A proline wedged between a cysteine and a valine marked the site on this target, a bacterial ferredoxin. Around it, cysteine-rich loops and short helices offered a mixture of nonpolar patches, backbone groups and acidic side chains to a helical minibinder of 89 residues.

Target sequence: MAYVITEPCRGCKFTDCVAVCPVESFREGEEMLYIDPETCIDCDACVSECPVEAIFPDHEVPKQWQHYVEINATMSQKTPVISEIRRSE

Starting binder: SLAENFENMSIDELKEELDKMDEMLKENPDGEIHELRAEIGMALGKKYTKKAKNTDDPEERKEYKKKLRKLMRSIKKSLRIMVRRKRNQ

A model of the two together, with the target as the first chain:
């Protein structure tokens, strides 16, 4: 089981969630972040830190966004780790 | 940095420091104490992550992941305060 970043993260990339991940499961794409399901430990810490409420456990992803489960798994293999919050500058 | 200071501490030392922050917060729910608590907790979480990654015993790995989940959930408020303060730096 893993957490999944979904549609609302697109274009926003607030990165608040990154700062609380103890296992560095977040990856940075050009338009959104991804969670590596192989690294994620299901601690739930990141969910409340997302300002656009884009993060769900994989079994709670809304049906219209279910395709993000595979997108996170695939894109996390192609994108660099992000472990520090980015300021809005 | 504070993070580098805590990274050099043992698990037992980090647990003791976390207890001190918990006691101080009962007396004074201060934002700086919350931020310290979050940083100590993140350092402890990274230690648990390292223990889970370095063991070949599936039960030991499971136990450290459980400790990590419990820790992250217990410090959730302090993590939120830490994220807000990092945004302003």
């Amino acid at each position: 089981m893993a957490y999944v970043i979904t549609e609302p993260c697109r274009g926003c990339k607030f990165t608040d969630c990154v700062a609380v991940c103890p296992v560095e499961s977040f990856r940075e794409g050009e338009e959104m972040l991804y969670i590596d399901p192989e690294t994620c430990i299901d601690c739930d810490a990141c969910v409340s830190e997302c300002p656009v409420e884009a993060i769900f456990p994989d079994h709670e992803v809304p049906k219209q966004w279910q395709h993000y489960v595979e997108i996170n798994a695939t894109m996390s293999q192609k994108t660099p780790v992000i472990s520090e919050i980015r300021r809005s500058e | 940095s504070l993070a580098e200071n805590f990274e050099n501490m043992s698990i037992d030392e980090l647990k003791e420091e976390l207890d001190k922050m918990d006691e101080m917060l009962k007396e004074n729910p201060d934002g700086e104490i919350h931020e310290l608590r979050a940083e100590i907790g993140m350092a402890l979480g990274k230690k648990y992550t390292k223990k889970a990654k370095n063991t070949d015993d599936p039960e030991e790995r499971k136990e450290y992941k459980k400790k990590l989940r419990k820790l992250m959930r217990s410090i959730k408020k302090s993590l939120r305060i830490m994220v807000r303060r990092k945004r302003n730096q």

All structures here were computed, and every effect on binding came from a calculation rather than an experiment.

The binder began with helix 3 against the target's V20, P22 and V23, while helix 4 ran from the target's I41 and C43 across to its E49 and D16. Each round edited the baseline, meaning the best design so far. Edited positions always belong to the binder.

The first round made T49A in helix 3, where the threonine had hydrogen-bonded to the backbone of the target's P22 and packed on V23. The mutation boosted predicted affinity and became the baseline. Alanine only grazed the target's V23 and I41, while the binder's K46 now rested on P22. A smaller side chain may have let the helix settle more comfortably against this loop.

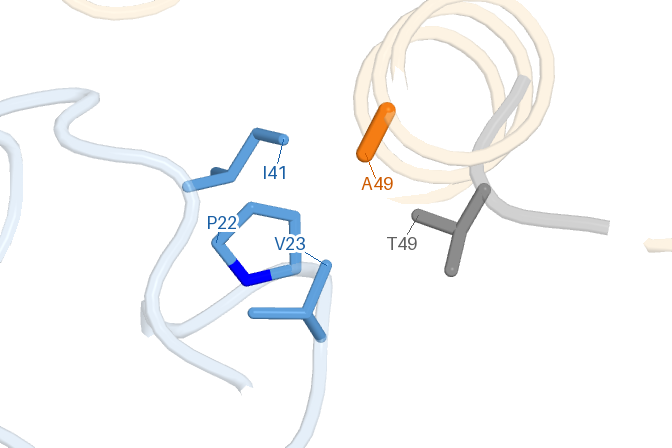
T49A beside the target's P22, V23 and I41, with the old side chain gray, the new one orange and target residues blue. Here and below, any dashes link polar atoms that lie close in one sampled model; the description keeps to bonds found in a majority of the models.

Next came M42W, replacing a helix 3 methionine that lay on the target's V20. According to the prediction, this variant bound worse than the baseline. Tryptophan also reached the target's C21 and P22, but the binder's R80 lost its salt bridge to E49. The rigid ring may have disturbed the fit farther along the interface.

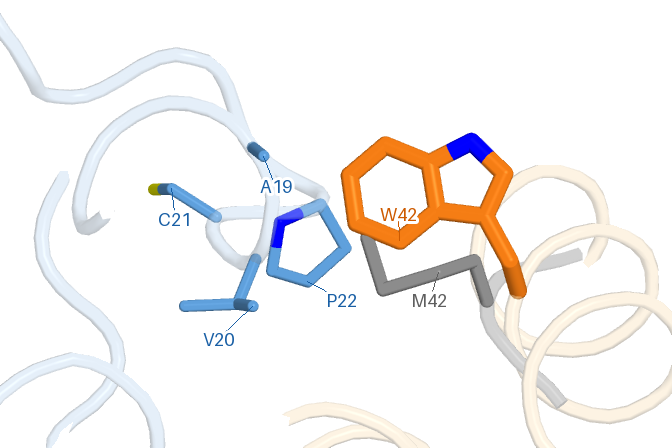
M42W with the target's A19, V20, C21 and P22.

R80I replaced that helix 4 arginine, the partner of the target's E49. Predicted binding was impaired. Isoleucine hardly reached the glutamate and could offer it neither a charge nor a side-chain hydrogen bond, which likely explained the loss.

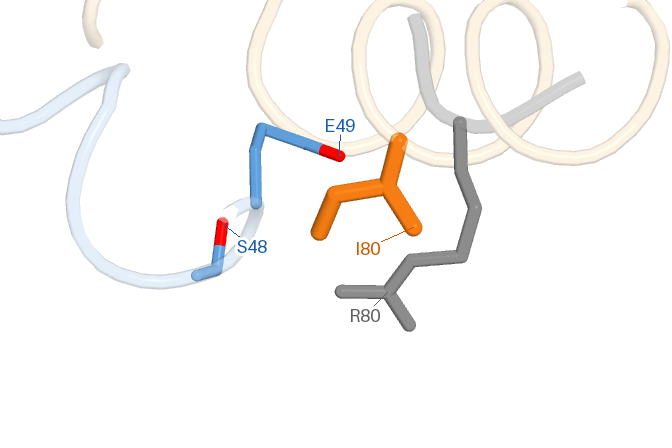
R80I with the target's S48 and E49.

Round four combined G45D, L79W and R87K. The glycine had brushed the target's P22, the leucine had packed on V20, and the arginine had formed a salt bridge with D16. The variant was predicted to bind far worse, and no reliable pose emerged. Crowding near V20 and P22 was plausible, but no single edit could be blamed.

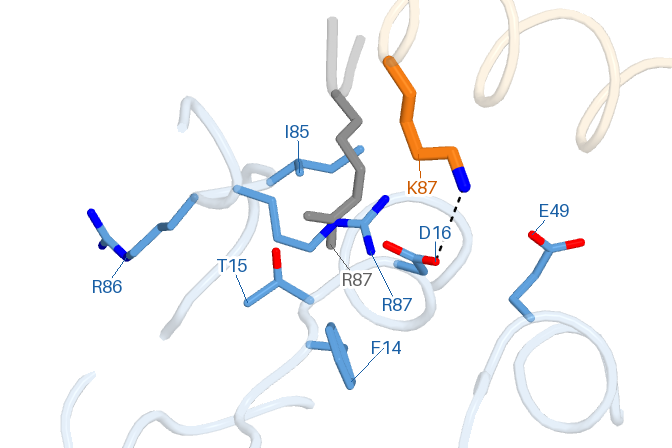
R87K with nearby target residues, including D16, E49 and I85.

K76R exchanged a helix 4 lysine that, in the baseline, lightly touched the target's S48 and E49. The edited binder was expected to bind more readily, and it became the baseline. Arginine touched the same residues just as lightly, so local contacts did not explain the gain. Farther away, the binder's R87 gained a backbone hydrogen bond with the target's S88.

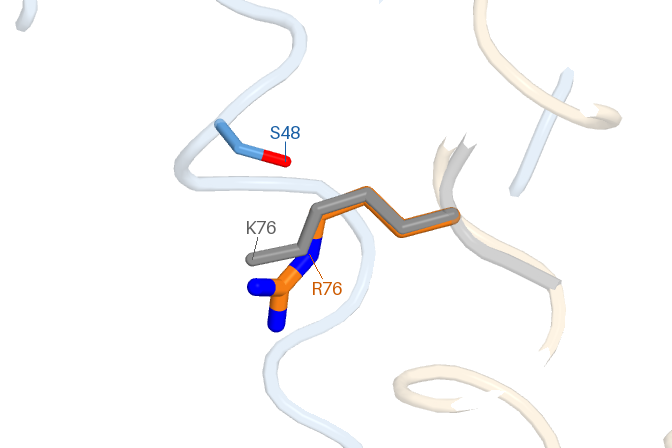
K76R with the target's S48.

E63K reversed the charge of a helix 4 residue with no lasting target contact. It made essentially no difference to predicted binding and was not kept. The lysine also stayed clear of the target, probably too distant for its charge to matter.

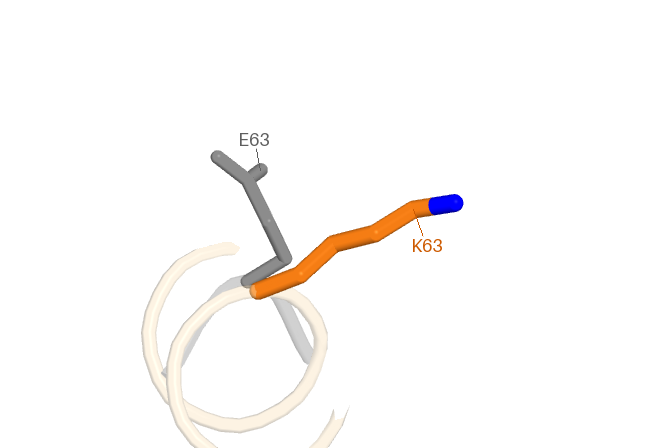
E63K, with no target residue near enough to draw.

R69Y replaced a helix 4 arginine that hydrogen-bonded to the target's Y3 and the backbone of D42 while packing on C43. The mutation spared predicted affinity, and the baseline stood. Tyrosine lay on the target's C43 and D44, and the binder's R73 formed a salt bridge with D44. These contacts may have offset the lost hydrogen bonds.

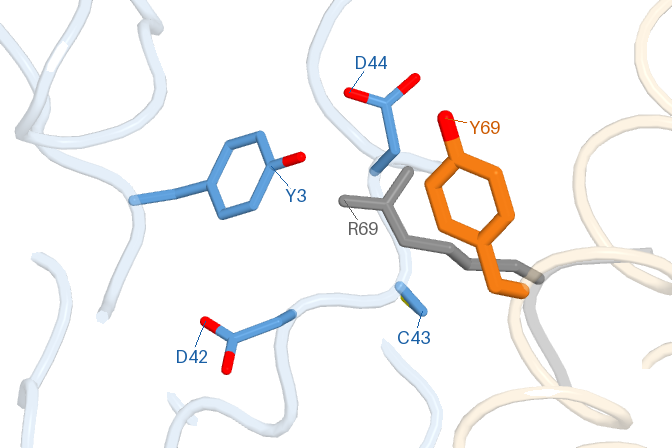
R69Y with the target's Y3, D42, C43 and D44.

V83N put an amide in helix 4 where valine had packed on the target's D16. The prediction placed it far below the baseline. Asparagine hydrogen-bonded to the target's E49 and the D16 backbone, but the pose shifted: the binder's K46 left P22, and its K53 lost hydrogen bonds to the backbone of E38 and T39. The new polar bonds apparently came at the expense of the wider fit.

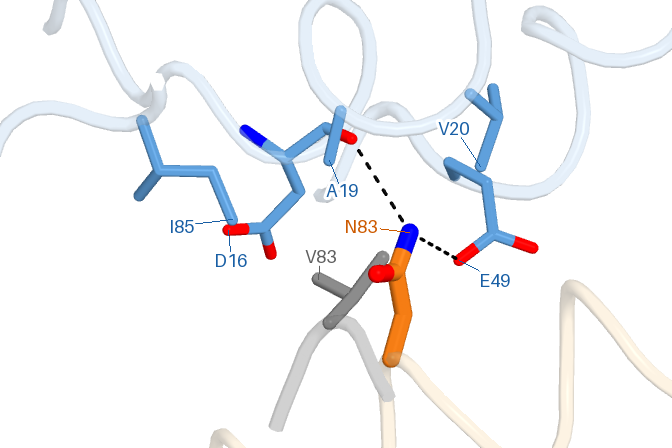
V83N with the target's D16, A19, V20, E49 and I85.

R69A removed most of the side chain that reached the target's Y3, D42 and C43. Modelled binding was impaired, and alanine kept only a glancing contact with C43. Read alongside the tolerated tyrosine, this suggested that the position needed enough bulk to cover the surface, though not necessarily a charge.

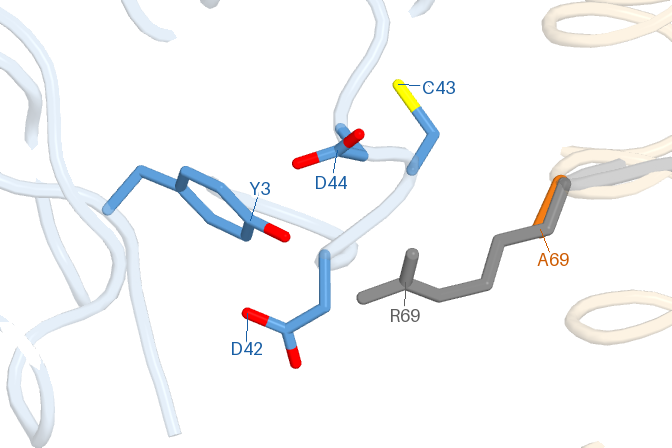
R69A with the target's Y3, D42, C43 and D44.

Round ten combined N28L, K47R and K53L. Only K53, in helix 3, had steadily engaged the target, bonding to the backbone of E38 and T39 and packing on T39 and I41. The variant was predicted to bind about as well and was set aside. L53 kept the I41 contact, while the other new residues made no steady contact. The lysine's hydrogen bonds thus seemed dispensable, at least in this combination.

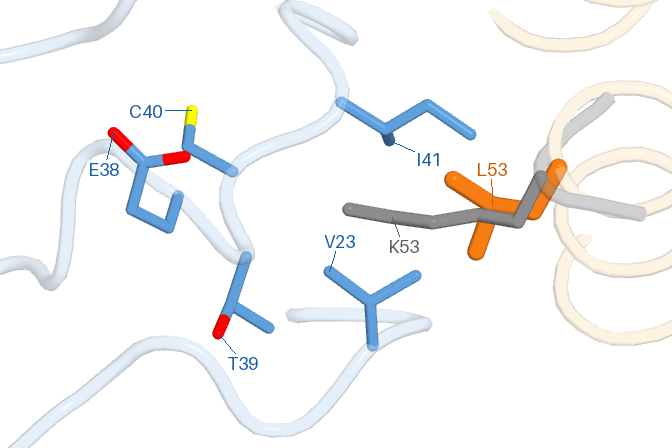
K53L with the target's V23, E38, T39, C40 and I41.

A49I enlarged the alanine that skimmed the target's P22, V23 and I41. The binder was now expected to bind far less readily. Isoleucine packed on P22 and V23, but the binder's K46 lost P22 and its K53 lost its backbone partners. Like the original threonine, this branched side chain may have propped helix 3 away from its best position.

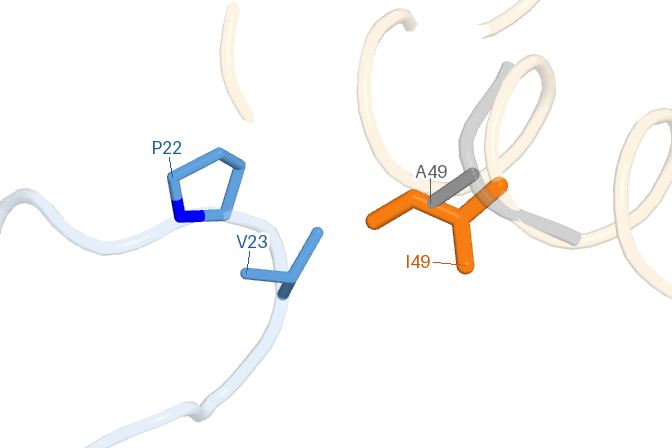
A49I with the target's P22 and V23, the old binder overlaid on the new pose.

M82E changed a helix 4 methionine at the fringe of the target's A19 and V20. It weakened predicted binding. Glutamate made no steady contact, and probably suited neither that nonpolar patch nor the acidic target as a whole.

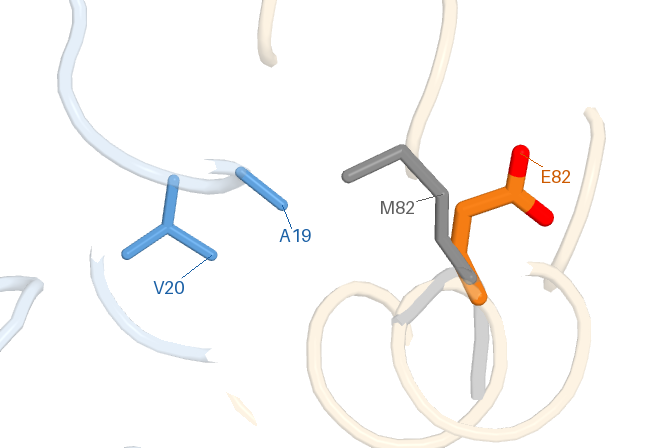
M82E with the target's A19 and V20.

R69Q, L79I and V83M arrived together, replacing the residues that met the target's Y3, D42 and C43, its V20, and its D16, respectively. The combination severely compromised predicted affinity. Q69 bonded to the target's I41 backbone, I79 stayed on V20, and M83 spread across D16, A19, V20 and E49. The binder's K53 lost its hold on E38, T39 and I41, hinting at a change in seating that could not be assigned to one edit.

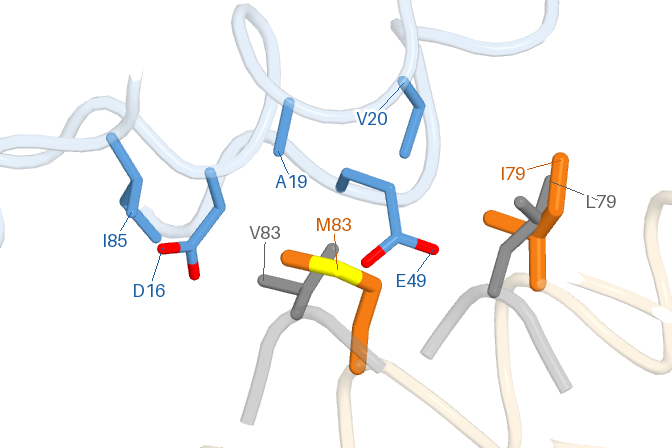
V83M and L79I with the target's D16, A19, V20, E49 and I85.

L68F replaced a helix 4 leucine nestled among the target's P22, I41 and C43. According to the model, the variant bound worse than the baseline. Phenylalanine kept those partners and added V23, yet the binder's K53 again lost contacts. The ring was probably too bulky for a space that leucine already filled.

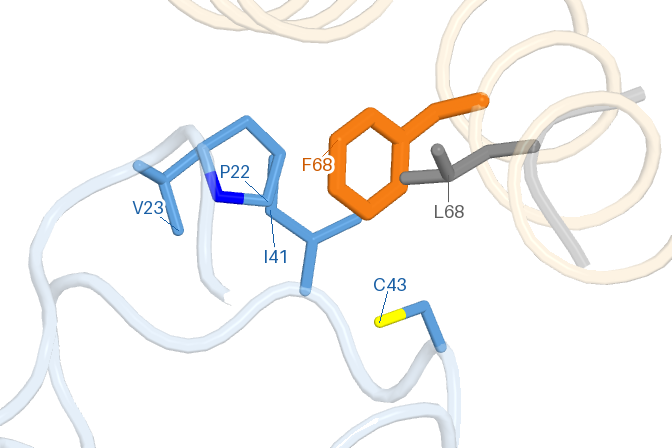
L68F with the target's P22, V23, I41 and C43.

Round fifteen combined A49F, R69A and N88R. The alanine had skimmed the target's P22, V23 and I41, the arginine had reached Y3, D42 and C43, and the asparagine had no steady partner. Predicted binding was greatly impaired. F49 lay on the target's V23, A69 lay on C43, and R88 found no steady contact. R69A had been unfavorable alone, and bulk at 49 may have added to the cost.

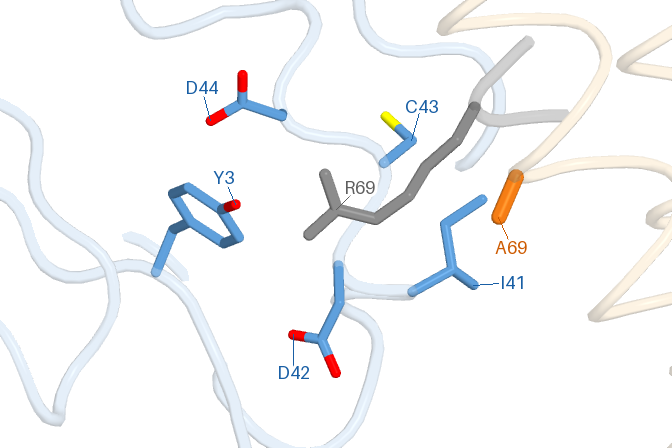
R69A with the target's Y3, I41, D42, C43 and D44.

V83L lengthened the side chain resting on the target's D16. This variant was predicted to bind worse. Leucine still met D16, but the binder's K86 lost the target's I85, and its R87 lost hydrogen bonds to S88. Together with the asparagine result, this suggested that valine's compact, nonpolar shape mattered.

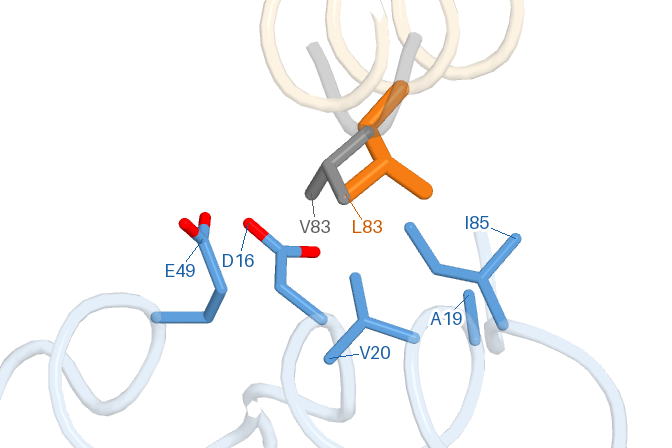
V83L with the target's D16, A19, V20, E49 and I85.

A49D, L79M and V83N changed the residues facing the target's P22, V23 and I41, its V20, and its D16, respectively. The binder was expected to bind far less readily, and its pose could not be placed with confidence. V83N had already been very costly alone, so the share of the other edits remained unclear.

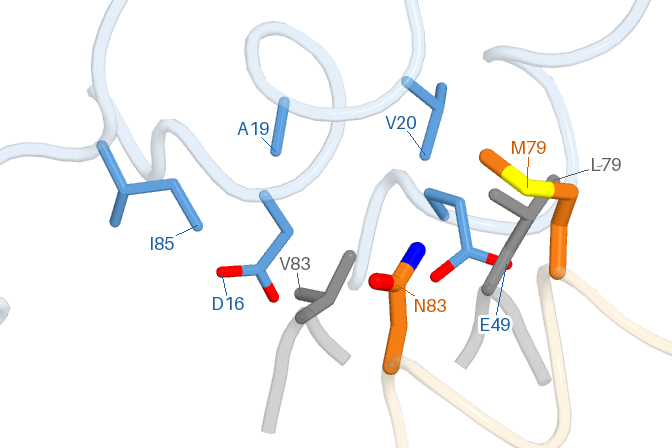
V83N and L79M with the target's D16, A19, V20, E49 and I85.

R80M replaced the arginine that paired with the target's E49 and hydrogen-bonded to the S48 backbone. It impaired predicted binding. Methionine packed on E49 and made a backbone hydrogen bond with it, but the salt bridge was gone. As with isoleucine, a nonpolar side chain seemed a poor partner for the carboxylate.

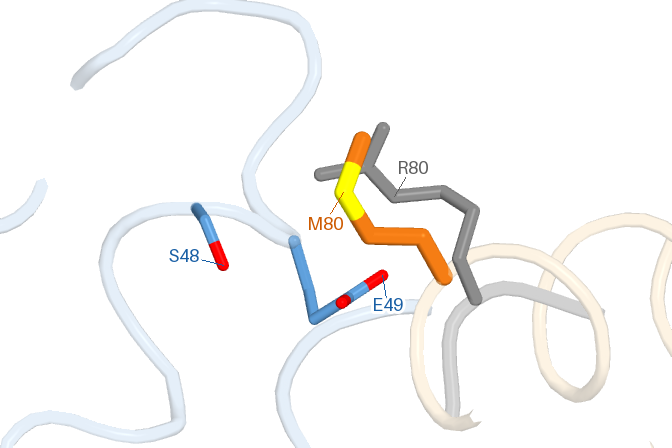
R80M with the target's S48 and E49.

K62R, R80H and R87L were tried together in helix 4. K62 had no steady partner, R80 held the target's S48 and E49, and the binder's R87 formed a salt bridge with D16 and hydrogen bonds with S88. The combination boosted predicted affinity and became the baseline. R62 stayed out of contact, while H80 packed on the target's E49 and hydrogen-bonded to it. L87 packed on the target's D16, I85, R87 and E89 and made a backbone hydrogen bond with E89. Broader packing and a retained polar partner for E49 may have outweighed the lost salt bridges, though no edit was tested alone.

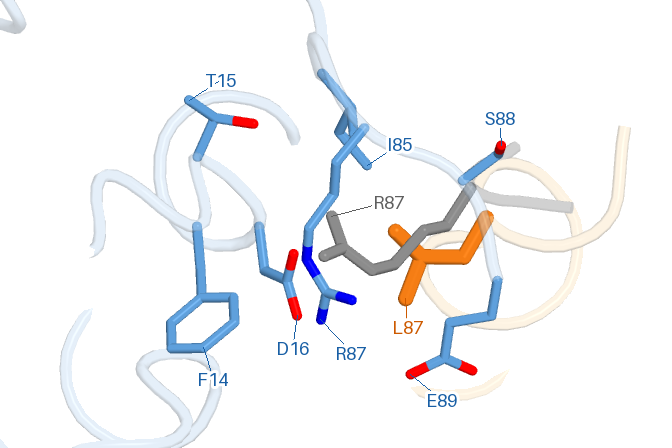
R87L with nearby target residues, including D16, I85, R87, S88 and E89.

That design was the best overall. It carried T49A, K62R, K76R, R80H and R87L, had a confidently modelled interface, and was predicted to bind far better than the start.

Final binder: SLAENFENMSIDELKEELDKMDEMLKENPDGEIHELRAEIGMALGKKYAKKAKNTDDPEERREYKKKLRKLMRSIRKSLHIMVRRKLNQ

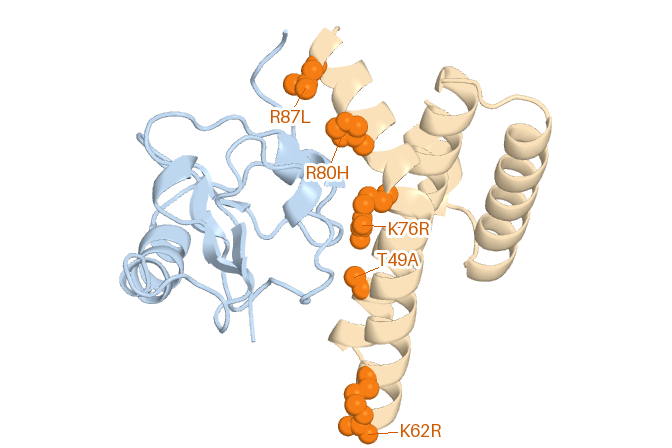
The final complex, with the target pale blue, the binder pale orange and the changed side chains shown as orange spheres.

On this target, the predictions favored a close fit over extra bulk. Around the target's V20, P22, V23 and I41, that meant a small alanine at binder position 49, methionine at 42 and leucine at 68, with the leucine at 79 and methionine at 82 retained. Position 69 needed a large side chain over the target's C43, either arginine or tyrosine, and position 83 did best with valine against D16.

Facing the target's E49, the predictions favored a hydrogen-bonding side chain at 80, and nearby they preferred arginine to lysine at 76. Histidine at 80 and leucine at 87, against the target's tail, were supported only as part of a combination. The choices to avoid were larger side chains at 42, 49, 68 and 83, asparagine at 83, glutamate at 82, alanine at 69 and nonpolar residues at 80, even where they added local contacts.